A binder for this site on the RimJ/RimL family protein N-acetyltransferase from Rhodospirillales faced a mixed chemical problem: covering aliphatic side chains on helices and a neighbouring strand and loop, while accommodating the polar and charged groups among them. All structures and binding outcomes described here were computed, and none was measured in an experiment.

Target sequence: MTEGTFSIRVLSPEDAIQYRIFRLTALKRYPHLFRADADEEAQKPLASTERRLKESPANRWTGAFDASRNLIGCIGFRREPGIKRRHIGQVLGLQIAPQWQRRGIATALLQDVIAQASSLGISQIELSLTLPNEAAEKLYDRLGFVTYGLERDALRVGGQSHDKQHRQLKLD

Starting nanobody: QLQLVESGGGLVQAGGSMRLSCAASRNVIANVMGWHRQAPGKQRELVAKIFLVTADYADSVKGRFTISRDNTKNTVYLQMNSLKVEDTAVYYCAALDFKTGETYWGQGTQVTVSS

A model of the two together, with the target as the first chain:
Amino acid sequence: MTEGTFSIRVLSPEDAIQYRIFRLTALKRYPHLFRADADEEAQKPLASTERRLKESPANRWTGAFDASRNLIGCIGFRREPGIKRRHIGQVLGLQIAPQWQRRGIATALLQDVIAQASSLGISQIELSLTLPNEAAEKLYDRLGFVTYGLERDALRVGGQSHDKQHRQLKLD
Amino acid sequence: QLQLVESGGGLVQAGGSMRLSCAASRNVIANVMGWHRQAPGKQRELVAKIFLVTADYADSVKGRFTISRDNTKNTVYLQMNSLKVEDTAVYYCAALDFKTGETYWGQGTQVTVSS
């Protein structure tokens, strides 16, 4: 992990413009990796992005920034709603700018989410990834995420079907 | 209540190697795990810590000590190589709990390095 080349902080609605550009770029480049569609997201107003970034006990977005304060990575965390499910957290929207990959940023962002989830008393974290994705599988294996399901035909992109793998990390 | 039990300490000659183990009474995957040491007449100092896969070391032990963990056994290890007399201390396992902010400590294991 290279402390002097990037920093991590919580995103807020003030980051909405930079985050929106970063997210739309990833959705266009890797349409099969994300549930959201780039054209659909581009039609939404900026206020939608500001709401996405509004921090609460149930919603937190964290960004990684280079020395020039450019956003180069992000991760989302959402607590499941309702009394029966509030022990569960969801990780979503993990993305790293291509030129910053393989420098430990994804690991740092995930570690931040796990620490936050633990501090809130969350007992398990869930995520999914579109297959194939050997790099993400290796990362999640290293962090202790265990596969609990396969969602067949989870996304259709350009007429092609893509499966999703679902993983869980128990914190207690 | 989280309980930590250290083992593996003892007497070793300078230049030798030793591995310490810390068994936790429950899942510690979301804890910052660490090893601290306290030499006679000195304050307890951080030696190494690990959170998930990320480790950090005191300057005095970099390159000689390695912290690692086995989550299937709820165990954290400290591999100590090229031991020096000044490494003589009681070594304590520690776990920081993010939920409570509290640090839990083991009872310690003595490491004595003879010249």
């Amino acid at each position: 992990m290279t402390e002097g080349t990037f920093s991590i902080r919580v995103l807020s609605p003030e980051d909405a413009i930079q985050y929106r550009i970063f997210r739309l770029t990833a959705l266009k480049r890797y349409p099969h990796l994300f549930r959201a569609d780039a054209d659909e997201e581009a039609q939404k107003p900026l206020a939608s992005t500001e709401r996405r970034l509004k921090e609460s006990p149930a919603n937190r977005w964290t960004g990684a920034f280079d020395a020039s304060r450019n956003l180069i990575g992000c991760i989302g965390f959402r607590r499941e709603p309702g009394i029966k499910r509030r022990h569960i957290g969801q990780v979503l929207g993990l993305q790293i700018a291509p030129q910053w990959q393989r420098r430990g940023i994804a690991t740092a962002l995930l570690q931040d989410v796990i620490a936050q989830a633990s501090s809130l008393g969350i007992s398990q974290i869930e995520l999914s990834l579109t297959l194939p994705n050997e790099a993400a599988e290796k990362l999640y294996d290293r962090l202790g995420f265990v596969t609990y399901g396969l969602e067949r035909d989870a996304l259709r992109v350009g007429g092609q079907s893509h499966d999703k793998q679902h993983r869980q990390l128990k914190l207690d | 209540q989280l309980q930590l039990v250290e083992s593996g300490g003892g007497l070793v000659q300078a230049g030798g190697s030793m591995r310490l183990s810390c068994a936790a009474s429950r899942n510690v995957i979301a804890n910052v795990m660490g090893w601290h040491r306290q030499a006679p007449g000195k304050q307890r100092e951080l030696v190494a810590k690990i959170f998930l896969v990320t480790a950090d070391y005191a300057d005095s032990v970099k390159g000689r000590f390695t912290i690692s963990r086995d989550n299937t056994k709820n165990t954290v290890y400290l591999q100590m190589n090229s031991l020096k007399v000044e490494d003589t201390a009681v070594y304590y396992c520690a776990a920081l709990d993010f939920k409570t902010g509290e640090t839990y400590w083991g009872q310690g294991t003595q490491v004595t390095v003879s010249s």

Numbering runs sequentially along each chain, without an antibody scheme. In the starting model, the binder's CDR1 (N27, I29, A30) lay against target residues L169 to D172. Its CDR2 (F51 to T54) covered the target's helical Q111, I114, A115, R142 and L143, and its CDR3 (F98, K99) reached target A115, S118, S119 and G121. Every swap was made in the binder, on the best design so far, called the current lead.

## Mutant 1: L52V

L52 in CDR2 rested against target Q111, I114 and L143. Shortening it to valine was predicted to be helpful. V52 kept the same partners, so the compact, branched side chain may simply have fitted them more comfortably. This mutant became the current lead.

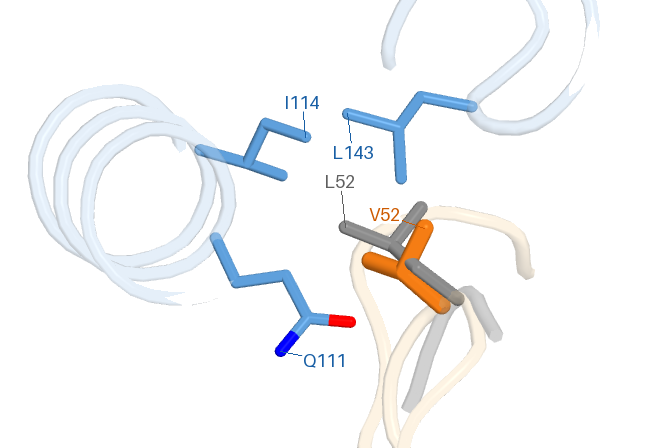
L52V beside target Q111, I114 and L143, with the old side chain gray, the new one orange and target residues blue. The close-ups each come from a single predicted structure, whose polar contacts are dashed; the text follows the consensus of the predictions, so the two can differ.

## Mutant 2: M33I and E102Q

Neither M33 in CDR1 nor E102 in CDR3 touched the target consistently. Together, the swaps were expected to help, and both were carried forward. The new residues made no lasting contact either, so the contacts explained neither the gain nor which swap supplied it.

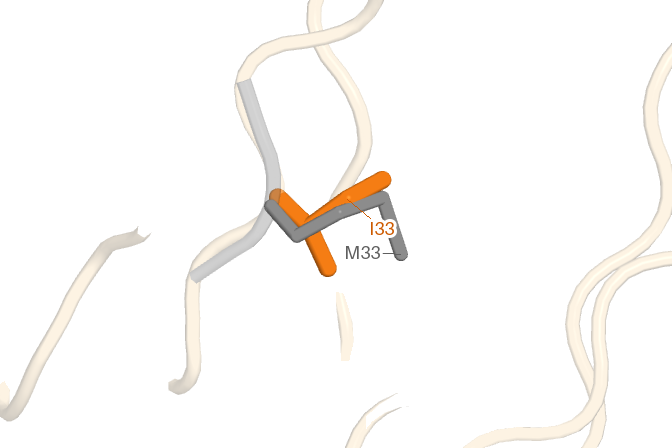
M33I, with no target residue near enough to draw.

## Mutant 3: F51N

Asparagine replaced the CDR2 ring that lay across target Q111, I114 and A115. The swap was predicted to be very harmful, and the nanobody could no longer be placed reliably. A small polar amide probably could not cover this largely nonpolar stretch of helix.

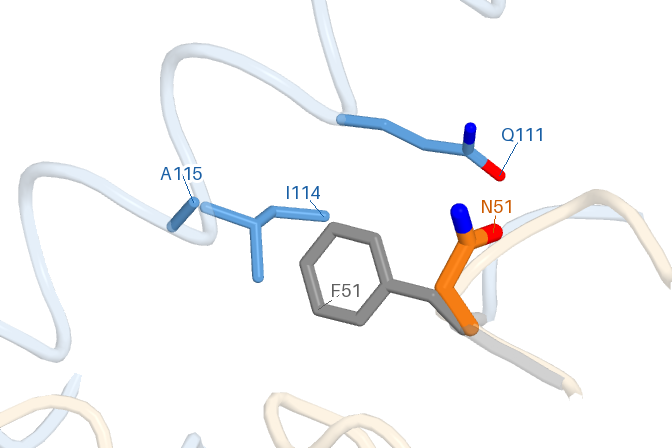
F51N overlaid on the lead's pose, with target Q111, I114 and A115.

## Mutant 4: V52L

This swap restored leucine where V52 met target Q111, I114 and L143. It was expected to hurt badly, and no dependable binding mode emerged. The direction agreed with the first mutant, but the contacts did not explain the severity, since leucine had been accommodated in the starting design.

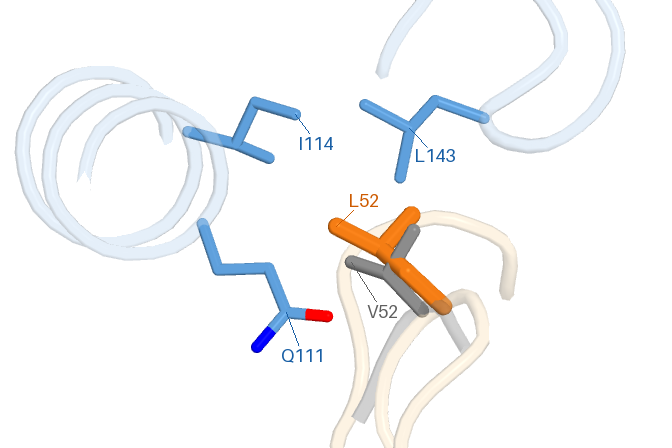
V52L beside target Q111, I114 and L143.

## Mutant 5: L96Y and G101K

Both L96 and G101 sat in CDR3 without persistent target contacts. The prediction was that the pair would be helpful, and it joined the current lead. Y96 and K101 also lacked steady partners on the target. They may have influenced the loop's shape, although neither was tested alone.

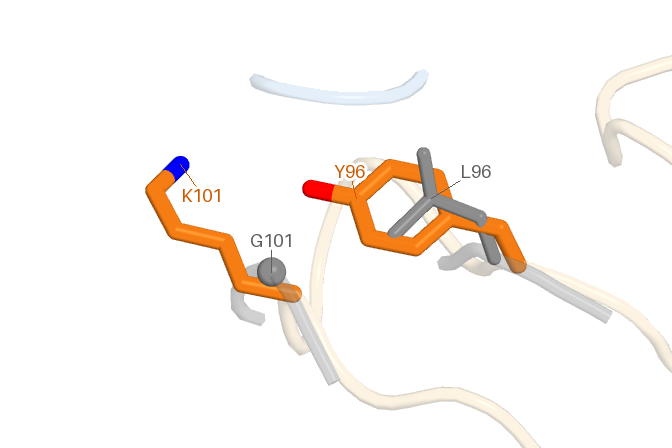
L96Y and G101K, with no target residue near enough to draw.

## Mutant 6: F51N and V53L

F51 covered target Q111, I114 and A115, while V53 touched target R142 and L143 and by now made a backbone hydrogen bond to Q111. Changing both was predicted to be severely harmful, leaving the complex without a reliable arrangement. F51N had done as much alone, so the effect of V53L remained unknown.

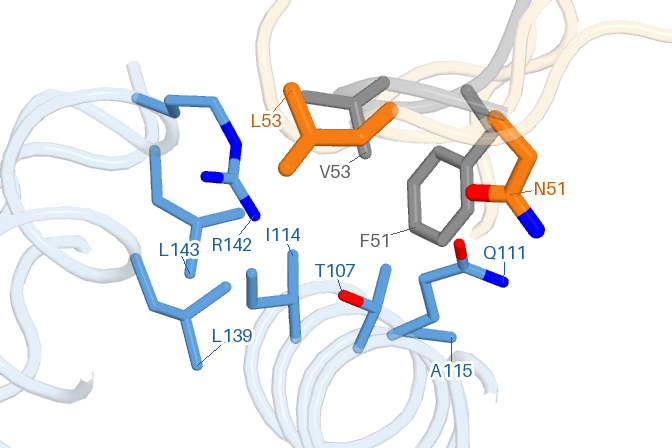
F51N and V53L amid target residues including Q111, I114, A115, R142 and L143.

## Mutant 7: A30P and F51L

A30 in CDR1 leaned on target L171, and F51 on target Q111, I114 and A115. These swaps were expected to hurt greatly. The model found no convincing placement. Proline might have distorted CDR1, and leucine might have covered the helix less well, but their effects could not be separated.

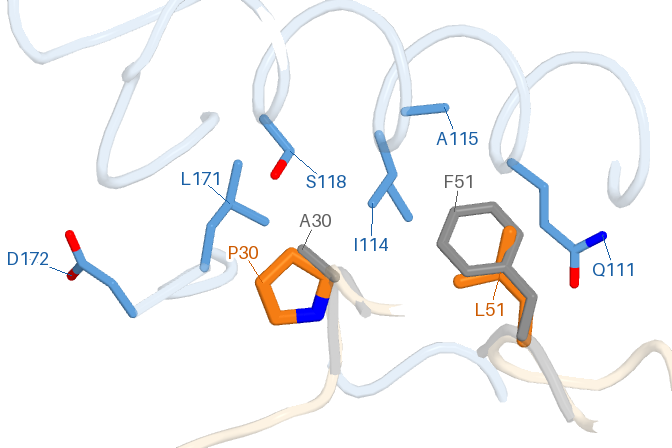
A30P and F51L overlaid on the lead's pose, near target Q111, I114, A115 and L171.

## Mutant 8: F51L and F98I

Aliphatic side chains replaced two rings: F51 on target Q111, I114 and A115, and F98 on target A115, S118 and S119. The combination was predicted to be highly harmful, and the binding geometry became uncertain. Keeping both positions hydrophobic was apparently insufficient, suggesting that ring size or flatness mattered in at least one.

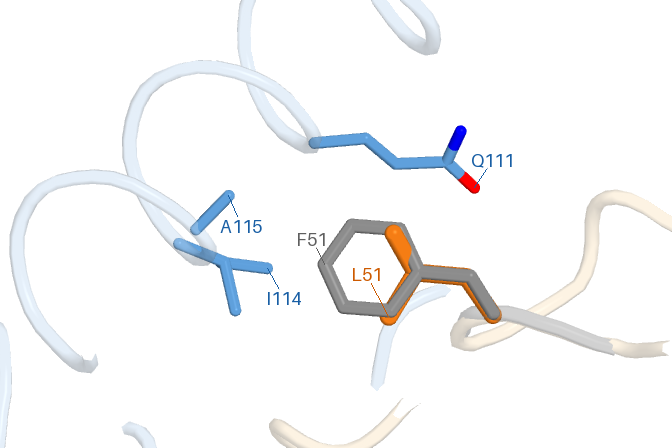
F51L overlaid on the lead's pose, with target Q111, I114 and A115.

## Mutant 9: F98Q

Here only the CDR3 ring over target A115, S118 and S119 was changed. Glutamine was expected to hurt, though less drastically than the preceding pair. Q98 still reached A115 and S119 but lost S118. Despite the nearby serine hydroxyls, a broad ring seemed to suit this surface better than a flexible amide.

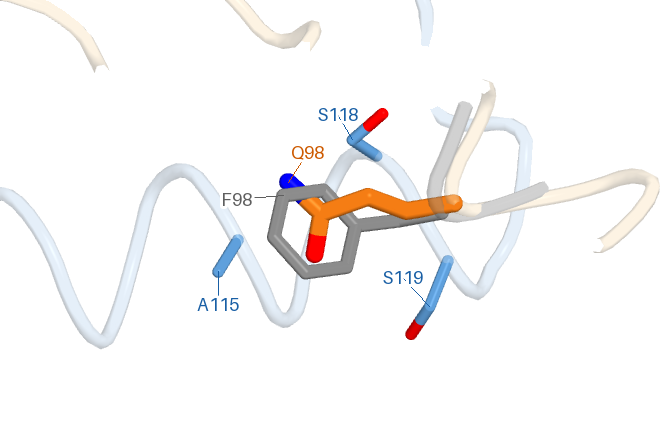
F98Q beside target A115, S118 and S119.

## Mutant 10: F51D and V52Y

F51 and V52 shared target Q111 and I114, with the former also touching A115 and the latter L143. Aspartate and tyrosine here were predicted to be very harmful, yielding no trustworthy complex. A charge against nonpolar surface, crowding at binder position 52, or both could have been responsible.

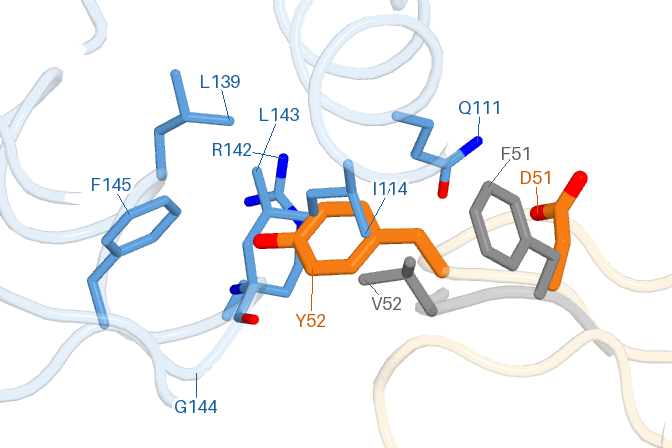
F51D and V52Y overlaid on the lead's pose, near target Q111, I114, R142 and L143.

## Mutant 11: N27D

N27 in CDR1 hydrogen-bonded to the backbone of target K170 and rested against D172. Its conversion to aspartate was expected to hurt substantially. D27 only grazed those residues. Aspartate has nearly the same shape as asparagine, but its side chain cannot donate a hydrogen bond, and its charge was probably repelled by target D172.

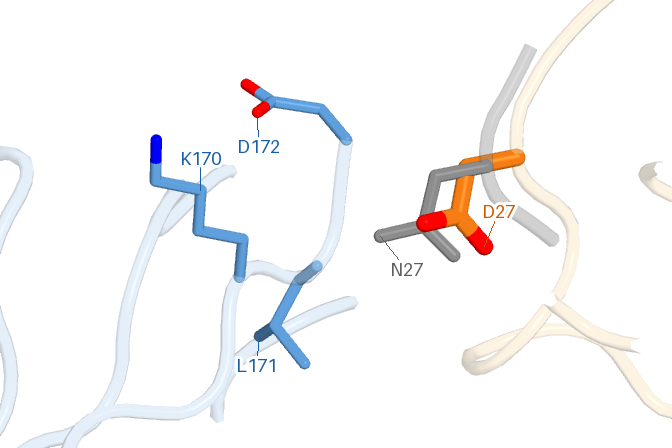
N27D beside target K170, L171 and D172.

## Mutant 12: F51S and F98V

The two rings flanked target A115, with F51 extending to Q111 and I114 and F98 to S118 and S119. Serine and valine in their place were predicted to be strongly harmful. No clear docking position remained, plausibly because the smaller side chains left much of the helix uncovered.

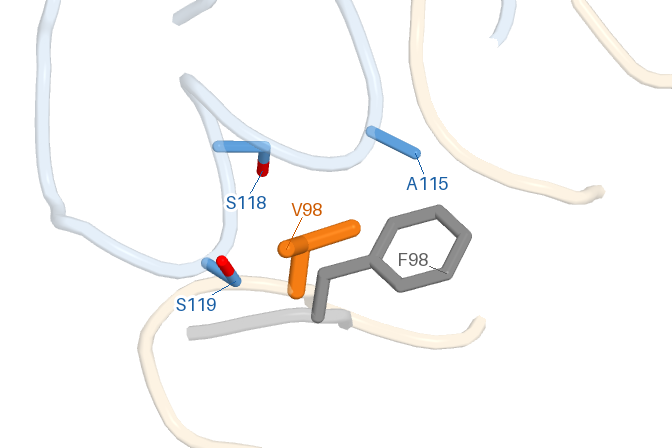
F98V overlaid on the lead's pose, with target A115, S118 and S119.

## Mutant 13: F51I

Isoleucine took the place of F51 against target Q111, I114 and A115. This single swap was expected to hurt severely, and the nanobody's placement was again unreliable. Since isoleucine is also hydrophobic, the result pointed to a need for phenylalanine's reach or flat face.

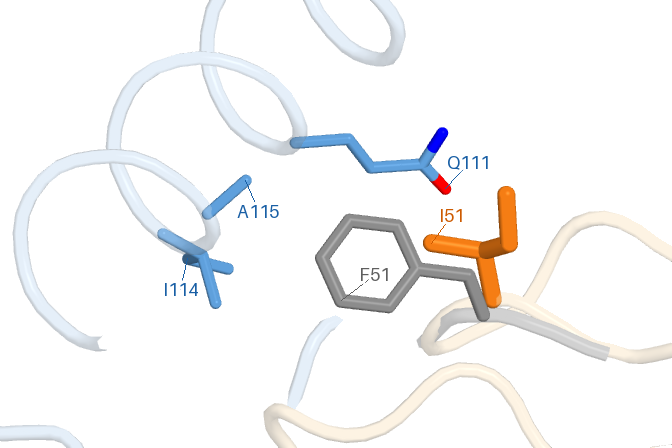
F51I beside target Q111, I114 and A115.

## Mutant 14: V52I and K99R

V52 contacted target Q111, I114 and L143, while K99 in CDR3 touched target G121. The two conservative swaps were predicted to be harmful together. Both new residues kept the same partners, so the contacts offered no explanation. Extra bulk at binder position 52 would fit the leucine results, but arginine could equally have contributed.

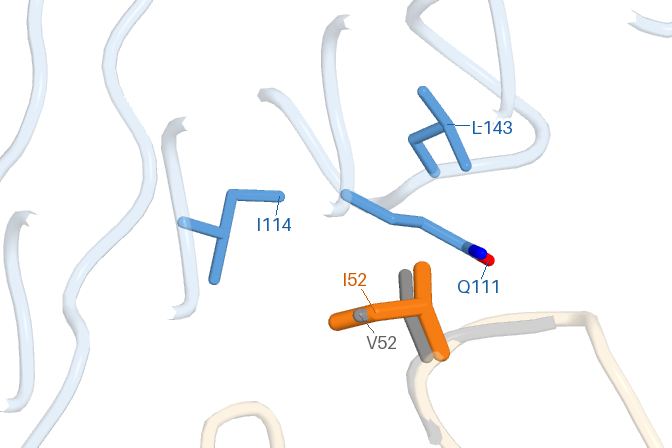
V52I beside target Q111, I114 and L143.

## Mutant 15: A30L

The methyl group of A30, which lay against target L171, was enlarged to a leucine side chain. This was expected to hurt a great deal, and no well-defined complex resulted. There was probably too little room, so the added bulk may have held CDR1 away from the target.

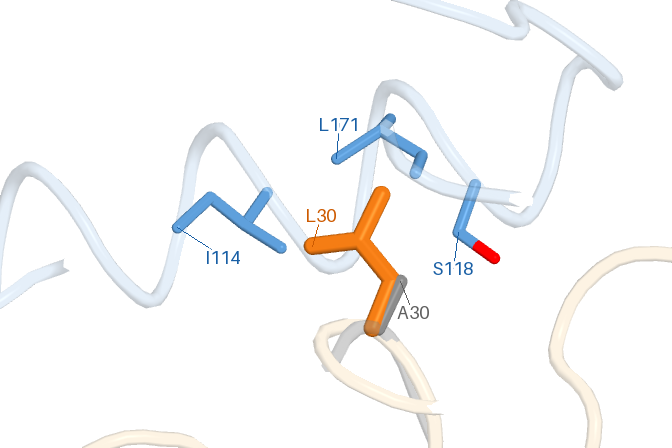
A30L overlaid on the lead's pose, with target I114, S118 and L171.

## Mutant 16: F51L and F98Y

Leucine replaced F51 on target Q111, I114 and A115, while F98, on target A115, S118 and S119, gained a hydroxyl. The pair was predicted to be very harmful and could not be docked with confidence. Losing the F51 ring was the likelier cause, given the single swaps there, although tyrosine was never tested alone.

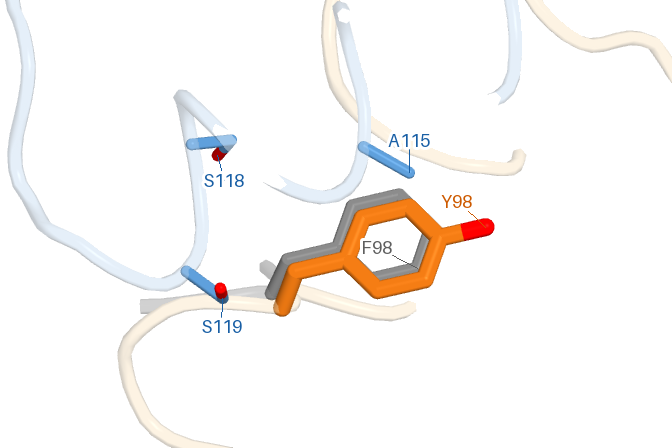
F98Y beside target A115, S118 and S119.

## Mutant 17: F51R and V53F

Arginine went in where F51 met target Q111, I114 and A115. Phenylalanine replaced V53, which touched target R142 and L143 and made a backbone hydrogen bond to Q111. Together they were expected to hurt considerably, and the binding mode was left unresolved. A charge on the nonpolar patch or an oversized neighbour could each have disrupted CDR2 packing.

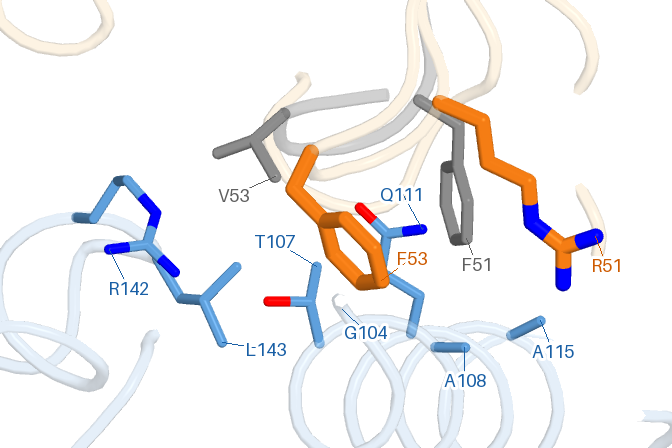
F51R and V53F overlaid on the lead's pose, near target T107, Q111, A115, R142 and L143.

## What the predictions favored

The best design was mutant 5, carrying M33I, L52V, L96Y, G101K and E102Q. It was predicted to be far better than the starting nanobody, and its interface was modelled with confidence.

Its sequence: QLQLVESGGGLVQAGGSMRLSCAASRNVIANVIGWHRQAPGKQRELVAKIFVVTADYADSVKGRFTISRDNTKNTVYLQMNSLKVEDTAVYYCAAYDFKTKQTYWGQGTQVTVSS

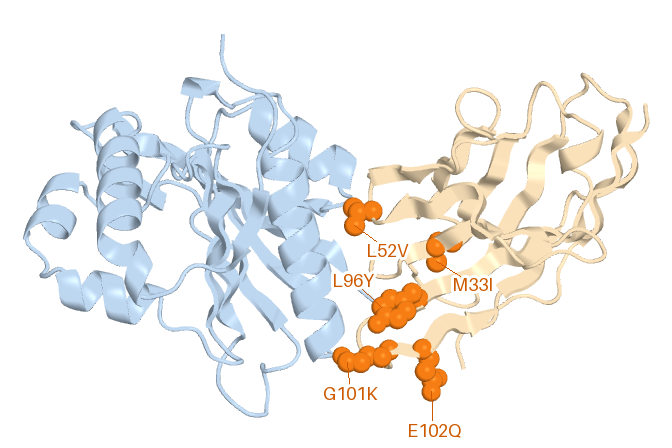
The whole final complex, with the target pale blue, the binder pale orange and side chains that differ from the start as orange spheres.

The predictions favored a binder that laid two phenylalanines along one target helix: F51 over Q111, I114 and A115, and F98 over A115, S118 and S119. Beside them, they preferred compact side chains, with valine at binder position 52 against target I114 and L143, and alanine at position 30 against target L171. At the edge, they favored the binder's neutral N27 amide, hydrogen-bonded to the backbone of target K170.

Binder V53 and T54 hydrogen-bonded to target Q111, while binder I29 and K99 touched target L171 and G121 respectively. None was varied alone, so their preferences remained open. Paired swaps outside the contact surface also offered predicted gains, for reasons the contacts did not reveal.

The changes to avoid, according to these predictions, were giving up either ring, especially F51, even for another hydrophobic side chain; enlarging binder positions 30 or 52; and placing a negative charge at position 27, next to target D172.